Side-chain swaps in a minibinder designed against HypA

A methionine, the first residue of its chain, marked one edge of the site on HypA, a hydrogenase maturation factor from Alphaproteobacteria. From there the site spread over two helices and an exposed strand, which an 89-residue minibinder covered with its own sheet and helices. Every structure and effect described here came from computational prediction rather than measurement.

The target sequence was: MHEITITCALMRVVNEEVLRRGGGKVSEITMTIGGLQGIEPRVLESSFNLLAEDTNMAGALLKINRRPVRVFCRDCEDERVADHRFRCGSCQGSDVSVLPSQGMTVDEIVVCA

The starting binder was: MKFPLNVEFDVYYDEDGNKFVVSFTRDGEDVTRFSIEGAFLMRVYELIEEYFEKLEETDDEEEIEEILEEFREEAREFWEELLEGREDD

The two are predicted to dock like this:
């Protein structure tokens, strides 16, 4: 359900933006998901590929980036990128606080004439 | 032709109406906002699972094409309904 909801939202916003700009066939969509979101990119891609059949998005490449998790590291006394275990990427310490980050974004689309 | 969009989108569930509210913002200002009904999403979920299951059950290229053609017919109706822009307001 979660990936299906995101897919439906993505398709609607991309279609609206394409129509606003005169229409066309979409060949690529680039989006970024939050570093901590429980979204499986492959499930999102598969759902998009199937639902996009027979639309102006059929066959489009869905590029999904995952946003880095940023933390404040108390040992470094500075902002750092965390690894997948939520440790400071510089000192590998675990005394970190997760910083607010931007949510999901639709970054870019490519439209064929 | 490449179009930067750079829109943030957020999805949350409205329990009272059984719907998912989708908002798209750029620089903190609304670009668009709409709702997707939970019943509609359940129908989409069921459709996708039905066809994934059918496709997993066969390696026959003719049968695969028949299954995909049937899906395209049903998905067209889903696509048209999604694009109607059902908003509560």
């Amino acid at each position: 359900m979660h990936e299906i909801t995101i897919t439906c939202a993505l398709m609607r916003v991309v279609n609206e933006e394409v129509l606003r700009r005169g229409g066309g066939k979409v060949s690529e969509i680039t989006m970024t998901i939050g570093g901590l979101q429980g979204i499986e990119p492959r499930v999102l891609e598969s759902s998009f590929n199937l639902l996009a059949e027979d639309t102006n998005m059929a066959g489009a490449l869905l590029k999904i980036n995952r946003r880095p998790v940023r933390v404040f590291c108390r040992d470094c006394e500075d902002e750092r990128v965390a690894d997948h275990r939520f440790r400071c990427g510089s000192c590998q310490g675990s005394d970190v606080s997760v910083l607010p980050s931007q949510g999901m974004t639709v970054d870019e689309i490519v439209v064929c004439a | 032709m490449k179009f930067p969009l750079n829109v943030e989108f957020d999805v949350y569930y409205d329990e009272d109406g059984n719907k998912f509210v989708v908002s798209f913002t750029r620089d903190g200002e609304d670009v668009t906002r709409f709702s997707i009904e939970g019943a509609f999403l359940m129908r989409v979920y069921e459709l996708i699972e039905e066809y994934f299951e059918k496709l997993e059950e066969t390696d026959d290229e003719e049968e695969i094409e028949e299954i995909l053609e049937e899906f395209r017919e049903e998905a067209r109706e889903f696509w048209e309904e999604l694009l109607e822009g059902r908003e509560d307001d």

Each variant was compared with the parent sequence, meaning the best design up to that point. All swaps were made in the binder.

The first variant combined F3K, N6K and V44I. Phe3 had rested against target Arg21, Ile109 and Val111, Asn6 had made backbone hydrogen bonds to the target strand, and Val44 had touched target Ile4 and Leu51. Computed binding went down, and no reliable complex emerged. A lysine beside the target's arginine and two greasy residues may have been unwelcome.

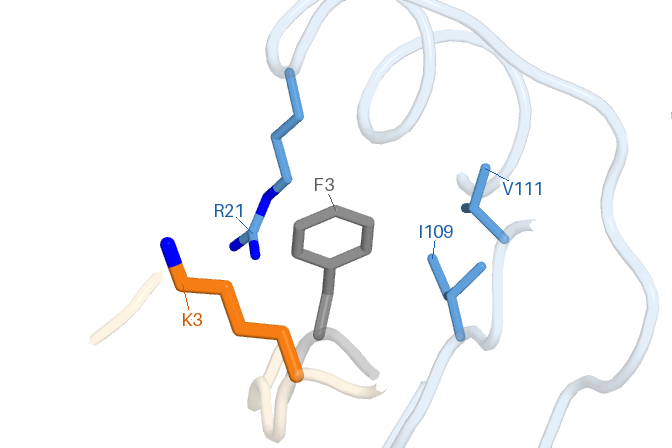
F3K is shown with the old side chain in gray, the new one in orange and target Arg21, Ile109 and Val111 in blue. Dashes in these pictures mark polar contacts in a single prediction; the discussion ignores those that don't recur across predictions.

F3Y changed the same position, together with R72A, which removed a salt bridge from the binder's second helix to target Glu53. Predicted binding improved, and this became the parent sequence. Tyr3 kept the contacts of the phenylalanine, while Ala72 still touched Glu53. The salt bridge was evidently dispensable, though neither swap could be credited alone.

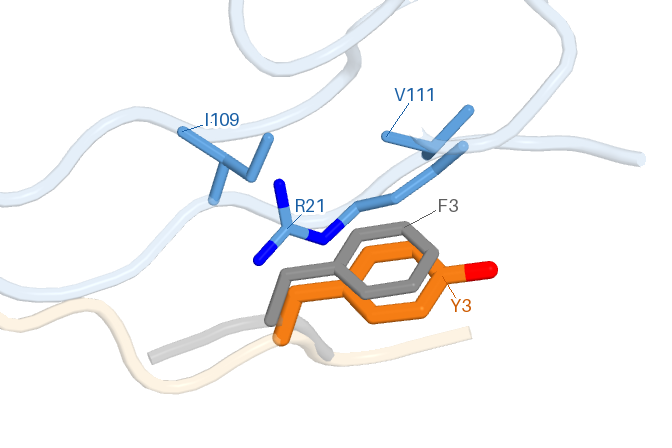
F3Y is shown with target Arg21, Ile109 and Val111.

E8Y and I36S altered the sheet, where Glu8 had lain against target Thr105 and Ile36 against target Cys8 and Ala9. Predicted affinity was far lower, and the binder's placement became uncertain. A small, polar serine may have covered the target helix poorly.

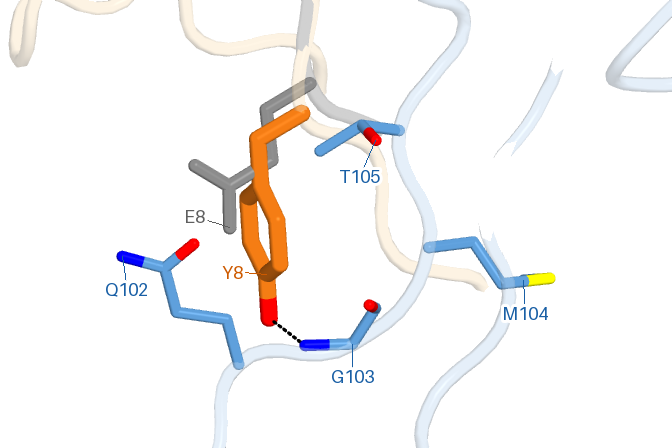
E8Y is shown with target Gln102, Gly103, Met104 and Thr105.

L5T and V7I followed. Leu5, in a loop, had touched target Glu17, Val106 and Ile109, and Val7 had touched Glu17 while bonding to the Val106 backbone. Predicted binding was essentially unchanged, so the parent sequence stayed. Thr5 hydrogen-bonded to the target backbone from Val106 to Glu108, perhaps offsetting lost packing, and Ile7 added side-chain contact with Val106.

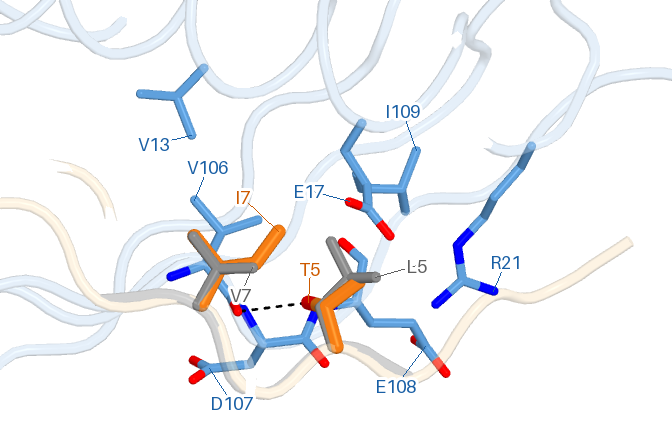
L5T and V7I are shown with target Glu17, Val106, Asp107, Glu108 and Ile109.

L41P and A72G each fell in a binder helix, where Leu41 had met target Thr5 and Cys8, and Ala72 had met Glu53. Computed binding went down sharply, leaving no dependable model. Proline and glycine both tend to destabilize helices, a likely cause.

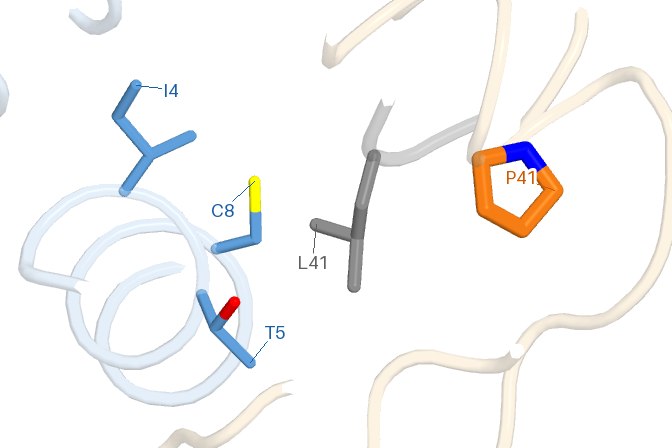
L41P is overlaid on the parent's pose, with target Ile4, Thr5 and Cys8.

I48E and F71Q replaced helical residues that had touched target Ile4 and Leu51, and target Leu50, respectively. The variant was a much poorer predicted binder and could not be docked convincingly. Burying polar groups against this hydrophobic patch would probably cost hydration with little in return.

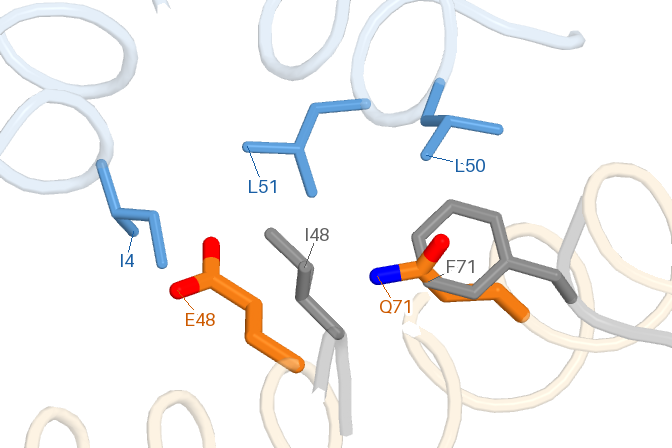
I48E and F71Q are overlaid on the parent's pose, with target Ile4, Leu50 and Leu51.

Y3R exchanged the ring beside target Arg21, Ile109 and Val111, and L82Y enlarged a contact with target Cys8. Predicted binding was greatly reduced, with no settled binding mode. Arg3 may have been repelled by Arg21, or Tyr82 may have lacked room.

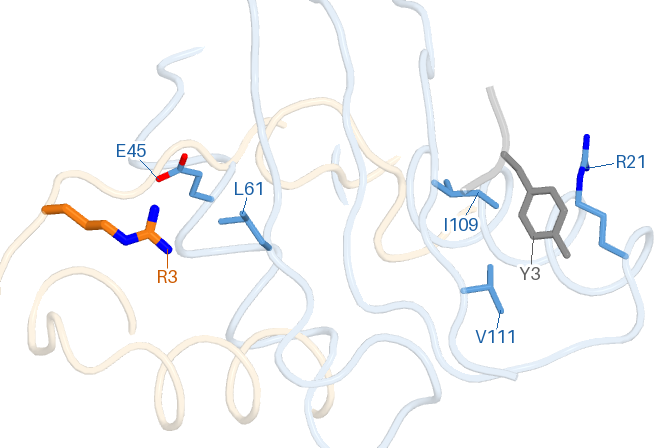
Y3R is overlaid on the parent's pose, with target Arg21, Ile109 and Val111.

In the variant with F40L and F71Y, the outgoing Phe40 had only grazed target Cys8, whereas Phe71 had rested on target Leu50. Predicted affinity stayed about level, and the swaps were not kept. Leu40 made no consistent contact and Tyr71 remained on Leu50, suggesting that either ring could serve there.

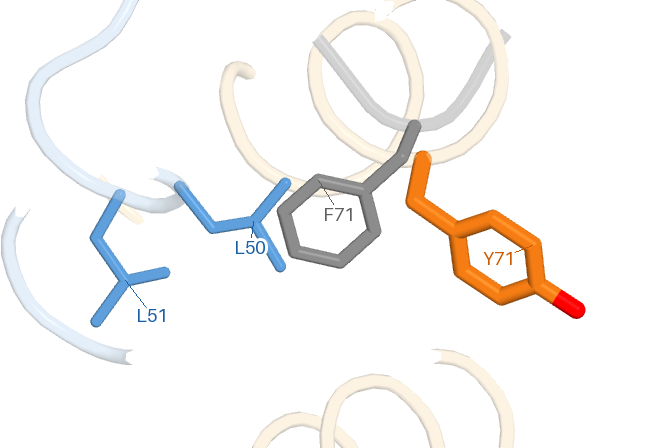
F71Y is shown with target Leu50 and Leu51.

R26Y came with W79F. Arg26 had formed a salt bridge with target Glu17 while lying near the like-charged Arg20, and Trp79, on the second helix, had spanned target Met11, Asn15, Thr55 and Met57. Computed binding dropped steeply, and the modelled complex was unreliable. Losing the salt bridge or the tryptophan's breadth could explain this.

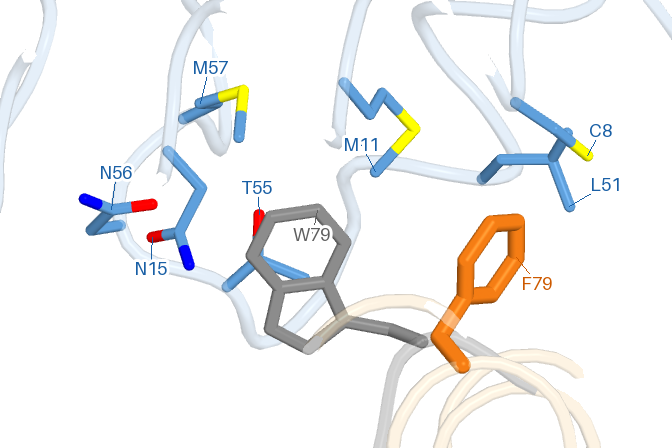
W79F is shown with target Met11, Asn15, Thr55 and Met57.

F20W, F40L and L41F all lay by the target's first helix, with Phe20 on its Thr5, Phe40 brushing its Cys8 and Leu41 touching both. Predicted affinity was much lower, and no clear pose was found. Since F40L had been tolerated earlier, crowding by the two larger residues seemed likelier.

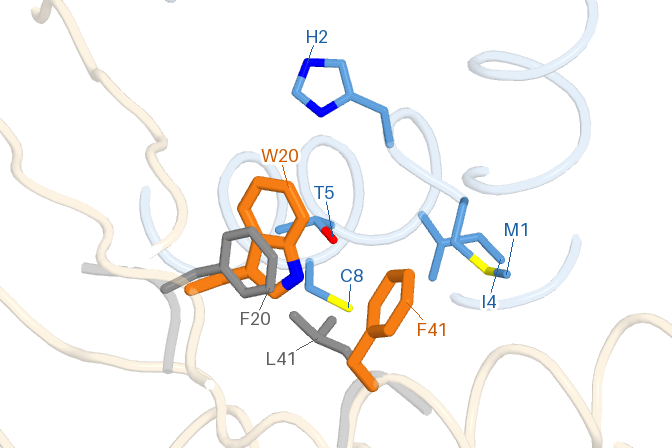
L41F and F20W are shown with target Ile4, Thr5 and Cys8.

N6H, F9Y and V11S ran along the binder's second strand. Asn6 had skimmed target Val106, Phe9 had sat among target Ile6, Ala9, Leu10, Met31, Met104 and Val106, and Val11 had touched Ile6. This was a far poorer predicted binder, with no trustworthy placement. The added hydroxyls probably suited the nonpolar groove badly.

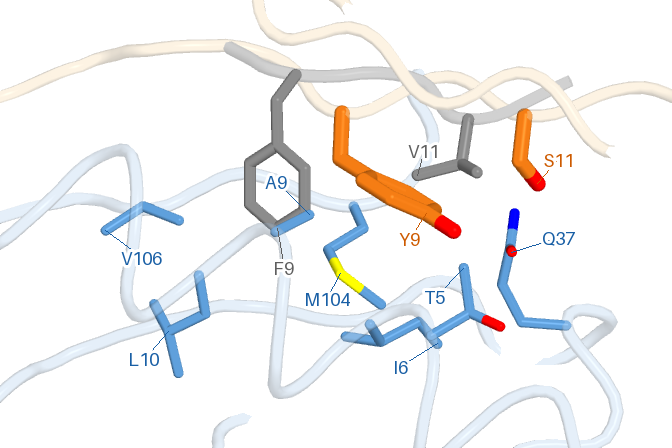
F9Y and V11S are shown with target Ile6, Ala9, Leu10, Met104 and Val106.

V22I and F71M changed residues that had contacted target Ala9 and Leu50, respectively. Predicted binding was reduced. Both replacements kept those partners, while elsewhere contacts with target Glu16, Glu17 and Arg20 gave way to backbone bonds along the target strand. The contacts offered no clear explanation.

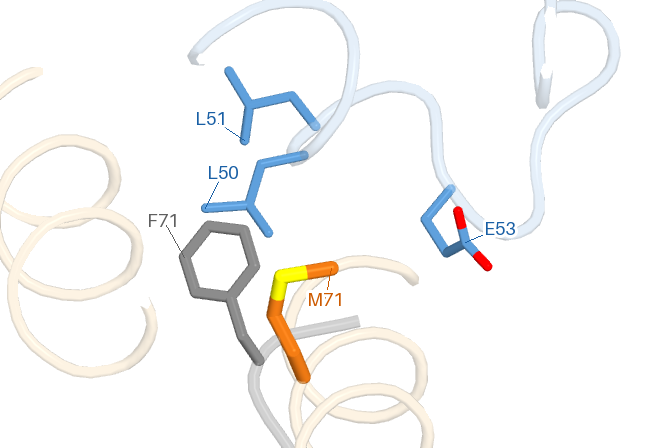
F71M is shown with target Leu50, Leu51 and Glu53.

F34D replaced a sheet residue lying on target Arg12 and Val13, and W79I replaced the tryptophan by target Met11, Asn15, Thr55 and Met57. Computed binding went far down, and the pose was left in doubt. Although aspartate might pair with Arg12, both swaps gave up aromatic surface, which probably mattered more.

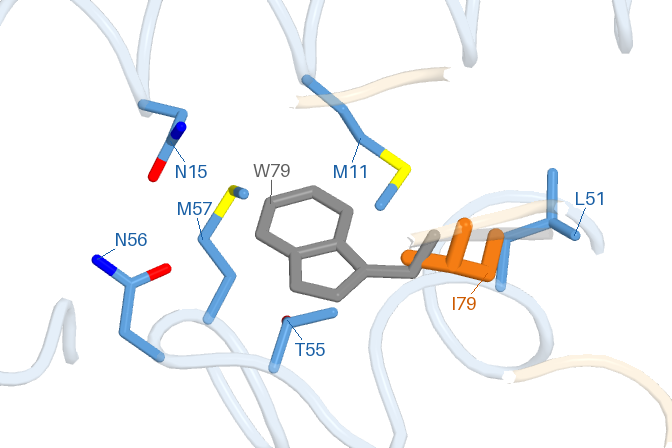
W79I is shown with target Met11, Asn15, Thr55 and Met57.

E8M and L83A altered contacts with target Thr105 and with target Arg12 and Asn15, respectively. Predicted binding hardly moved, and the parent sequence was retained. Met8 touched target Gly103 as well as Thr105, while Ala83 scarcely reached Arg12. Neither original side chain appeared essential.

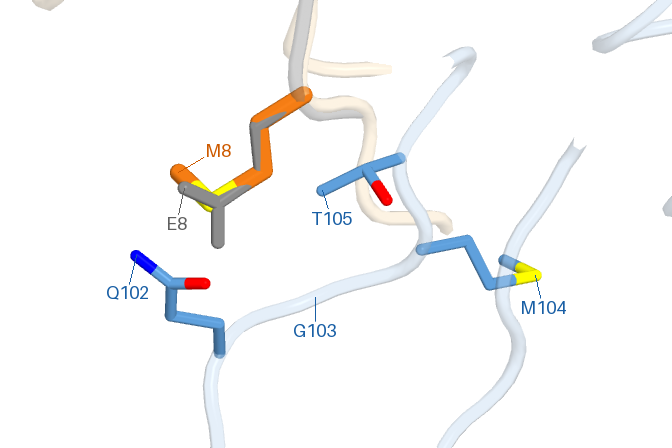
E8M is shown with target Gln102, Gly103, Met104 and Thr105.

V11K, F40I and L82W were made together. Val11 had touched target Ile6, and Phe40 and Leu82 had bordered target Cys8, the former only lightly. Predicted affinity was far lower, without a credible complex. A charge beside Ile6 or excess bulk beside Cys8 may have been responsible.

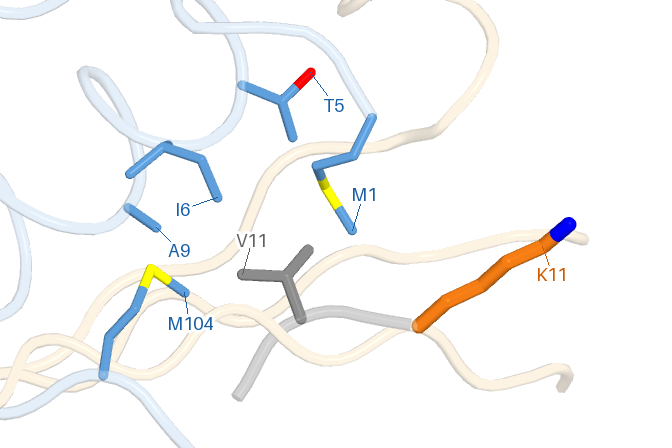
V11K is overlaid on the parent's pose, with target Thr5, Ile6 and Met104.

Y3Q and F9S exchanged the ring by target Arg21, Ile109 and Val111 and the ring in the groove around target Ile6 and Met104. Predicted binding was heavily reduced, and the binder found no firm position. Both sites presumably lost needed hydrophobic cover.

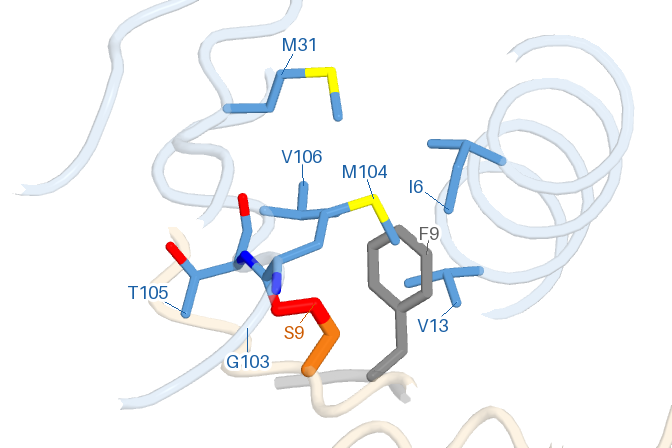
F9S is shown with target Ile6, Met31, Met104 and Val106.

F9M revisited that groove, alongside L83V, which shortened the residue touching target Arg12 and Asn15. Computed binding went up, and both swaps were carried forward. Met9 contacted target Ile6, Ala9, Leu10 and Met104, Val83 kept Asn15, and binder Asn6 regained backbone bonds to target Val106 and Asp107. A flexible, nonpolar methionine may have let the strands settle together, although its effect was not isolated.

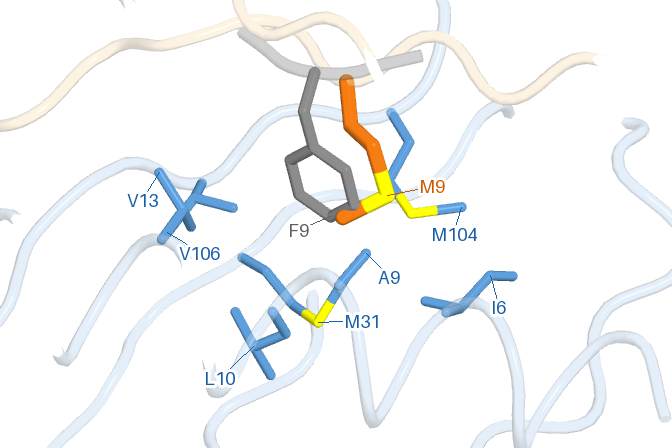
F9M is shown with target Ile6, Ala9, Leu10 and Met104.

V11I was combined with E84S and G85I, near the binder's C-terminus. Val11 now only brushed target Thr5, Glu84 had no regular partner, and Gly85 grazed target Arg12. The result was a better predicted binder and the new parent sequence. Ile11 packed against target Thr5 and Ile6, Ser84 lightly touched Arg12, and the Ile85 backbone hydrogen-bonded to it. These additions apparently outweighed contacts lost at binder Thr32 and Ile36.

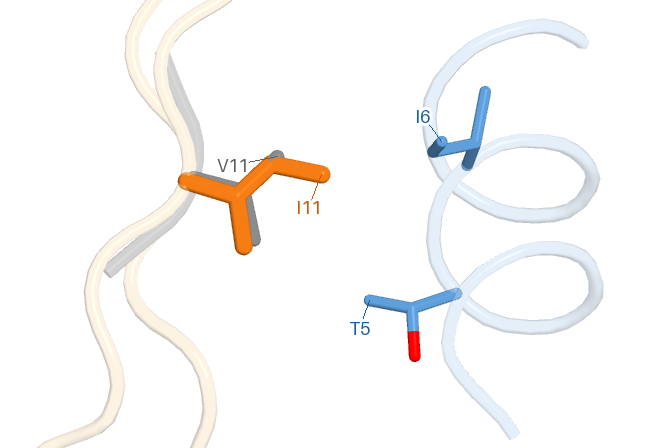
V11I is shown with target Thr5 and Ile6.

L5R, F20Q and I85D changed the residues engaging target Glu17, Val106 and Ile109, target Thr5, and target Arg12, respectively. Predicted affinity was much lower, and no convincing complex formed. Threonine had been tolerated at position 5, so the size or charge of arginine may have hurt, as may the loss of the Phe20 ring.

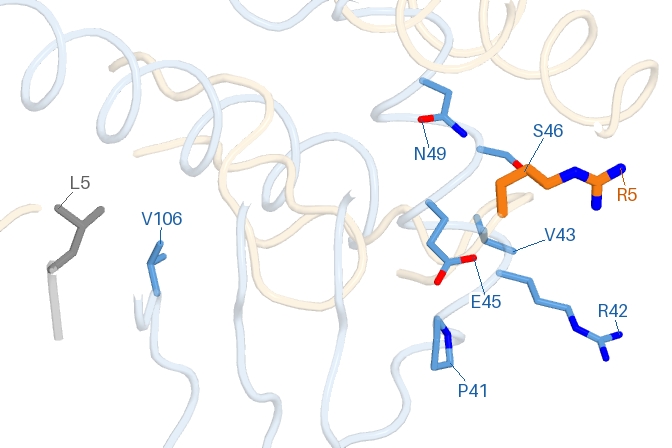
L5R is overlaid on the parent's pose, with target Arg42, Glu45, Ser46 and Val106.

The best design thus carried F3Y, F9M, V11I, R72A, L83V, E84S and G85I. It was a far better predicted binder than the starting design, with a confidently modelled interface.

Its sequence was: MKYPLNVEMDIYYDEDGNKFVVSFTRDGEDVTRFSIEGAFLMRVYELIEEYFEKLEETDDEEEIEEILEEFAEEAREFWEELVSIREDD

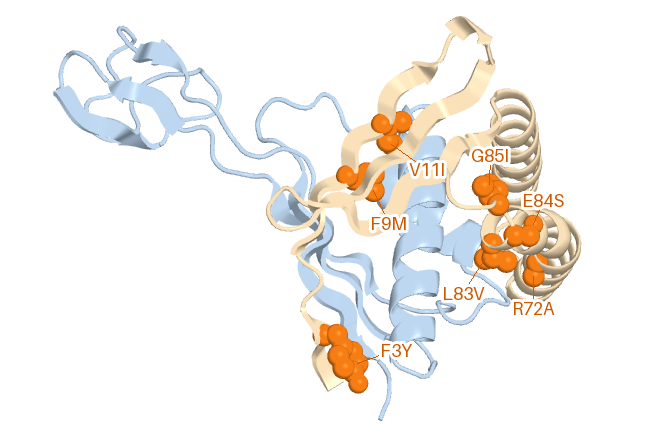
The final complex is shown with the target in pale blue, the binder in pale orange and the side chains changed from the start as orange spheres.

Although swaps were always tested in groups, the predictions favored a consistent pattern. The binder's first nine residues paired backbone to backbone with the target strand between Met104 and Val111. They did best with an aromatic residue at position 3, beside target Arg21 and Ile109, and with nonpolar residues at 9 and 11, notably methionine and isoleucine, around target Ile6. Binder Phe20, Phe34 and Leu41 covered the target's first helix, Ile48 and a ring at 71 covered its Leu50 and Leu51, and Trp79 reached its Met11 and Met57. Polar contacts to target Arg12, Glu17 and Asp54 accompanied this core, while binder positions 8, 40 and 83 allowed some variation. The predictions argued against charged or polar side chains in the hydrophobic core, smaller replacements for Trp79, extra bulk at 20, 41 or 82, and helix-breaking residues within the binder's helices.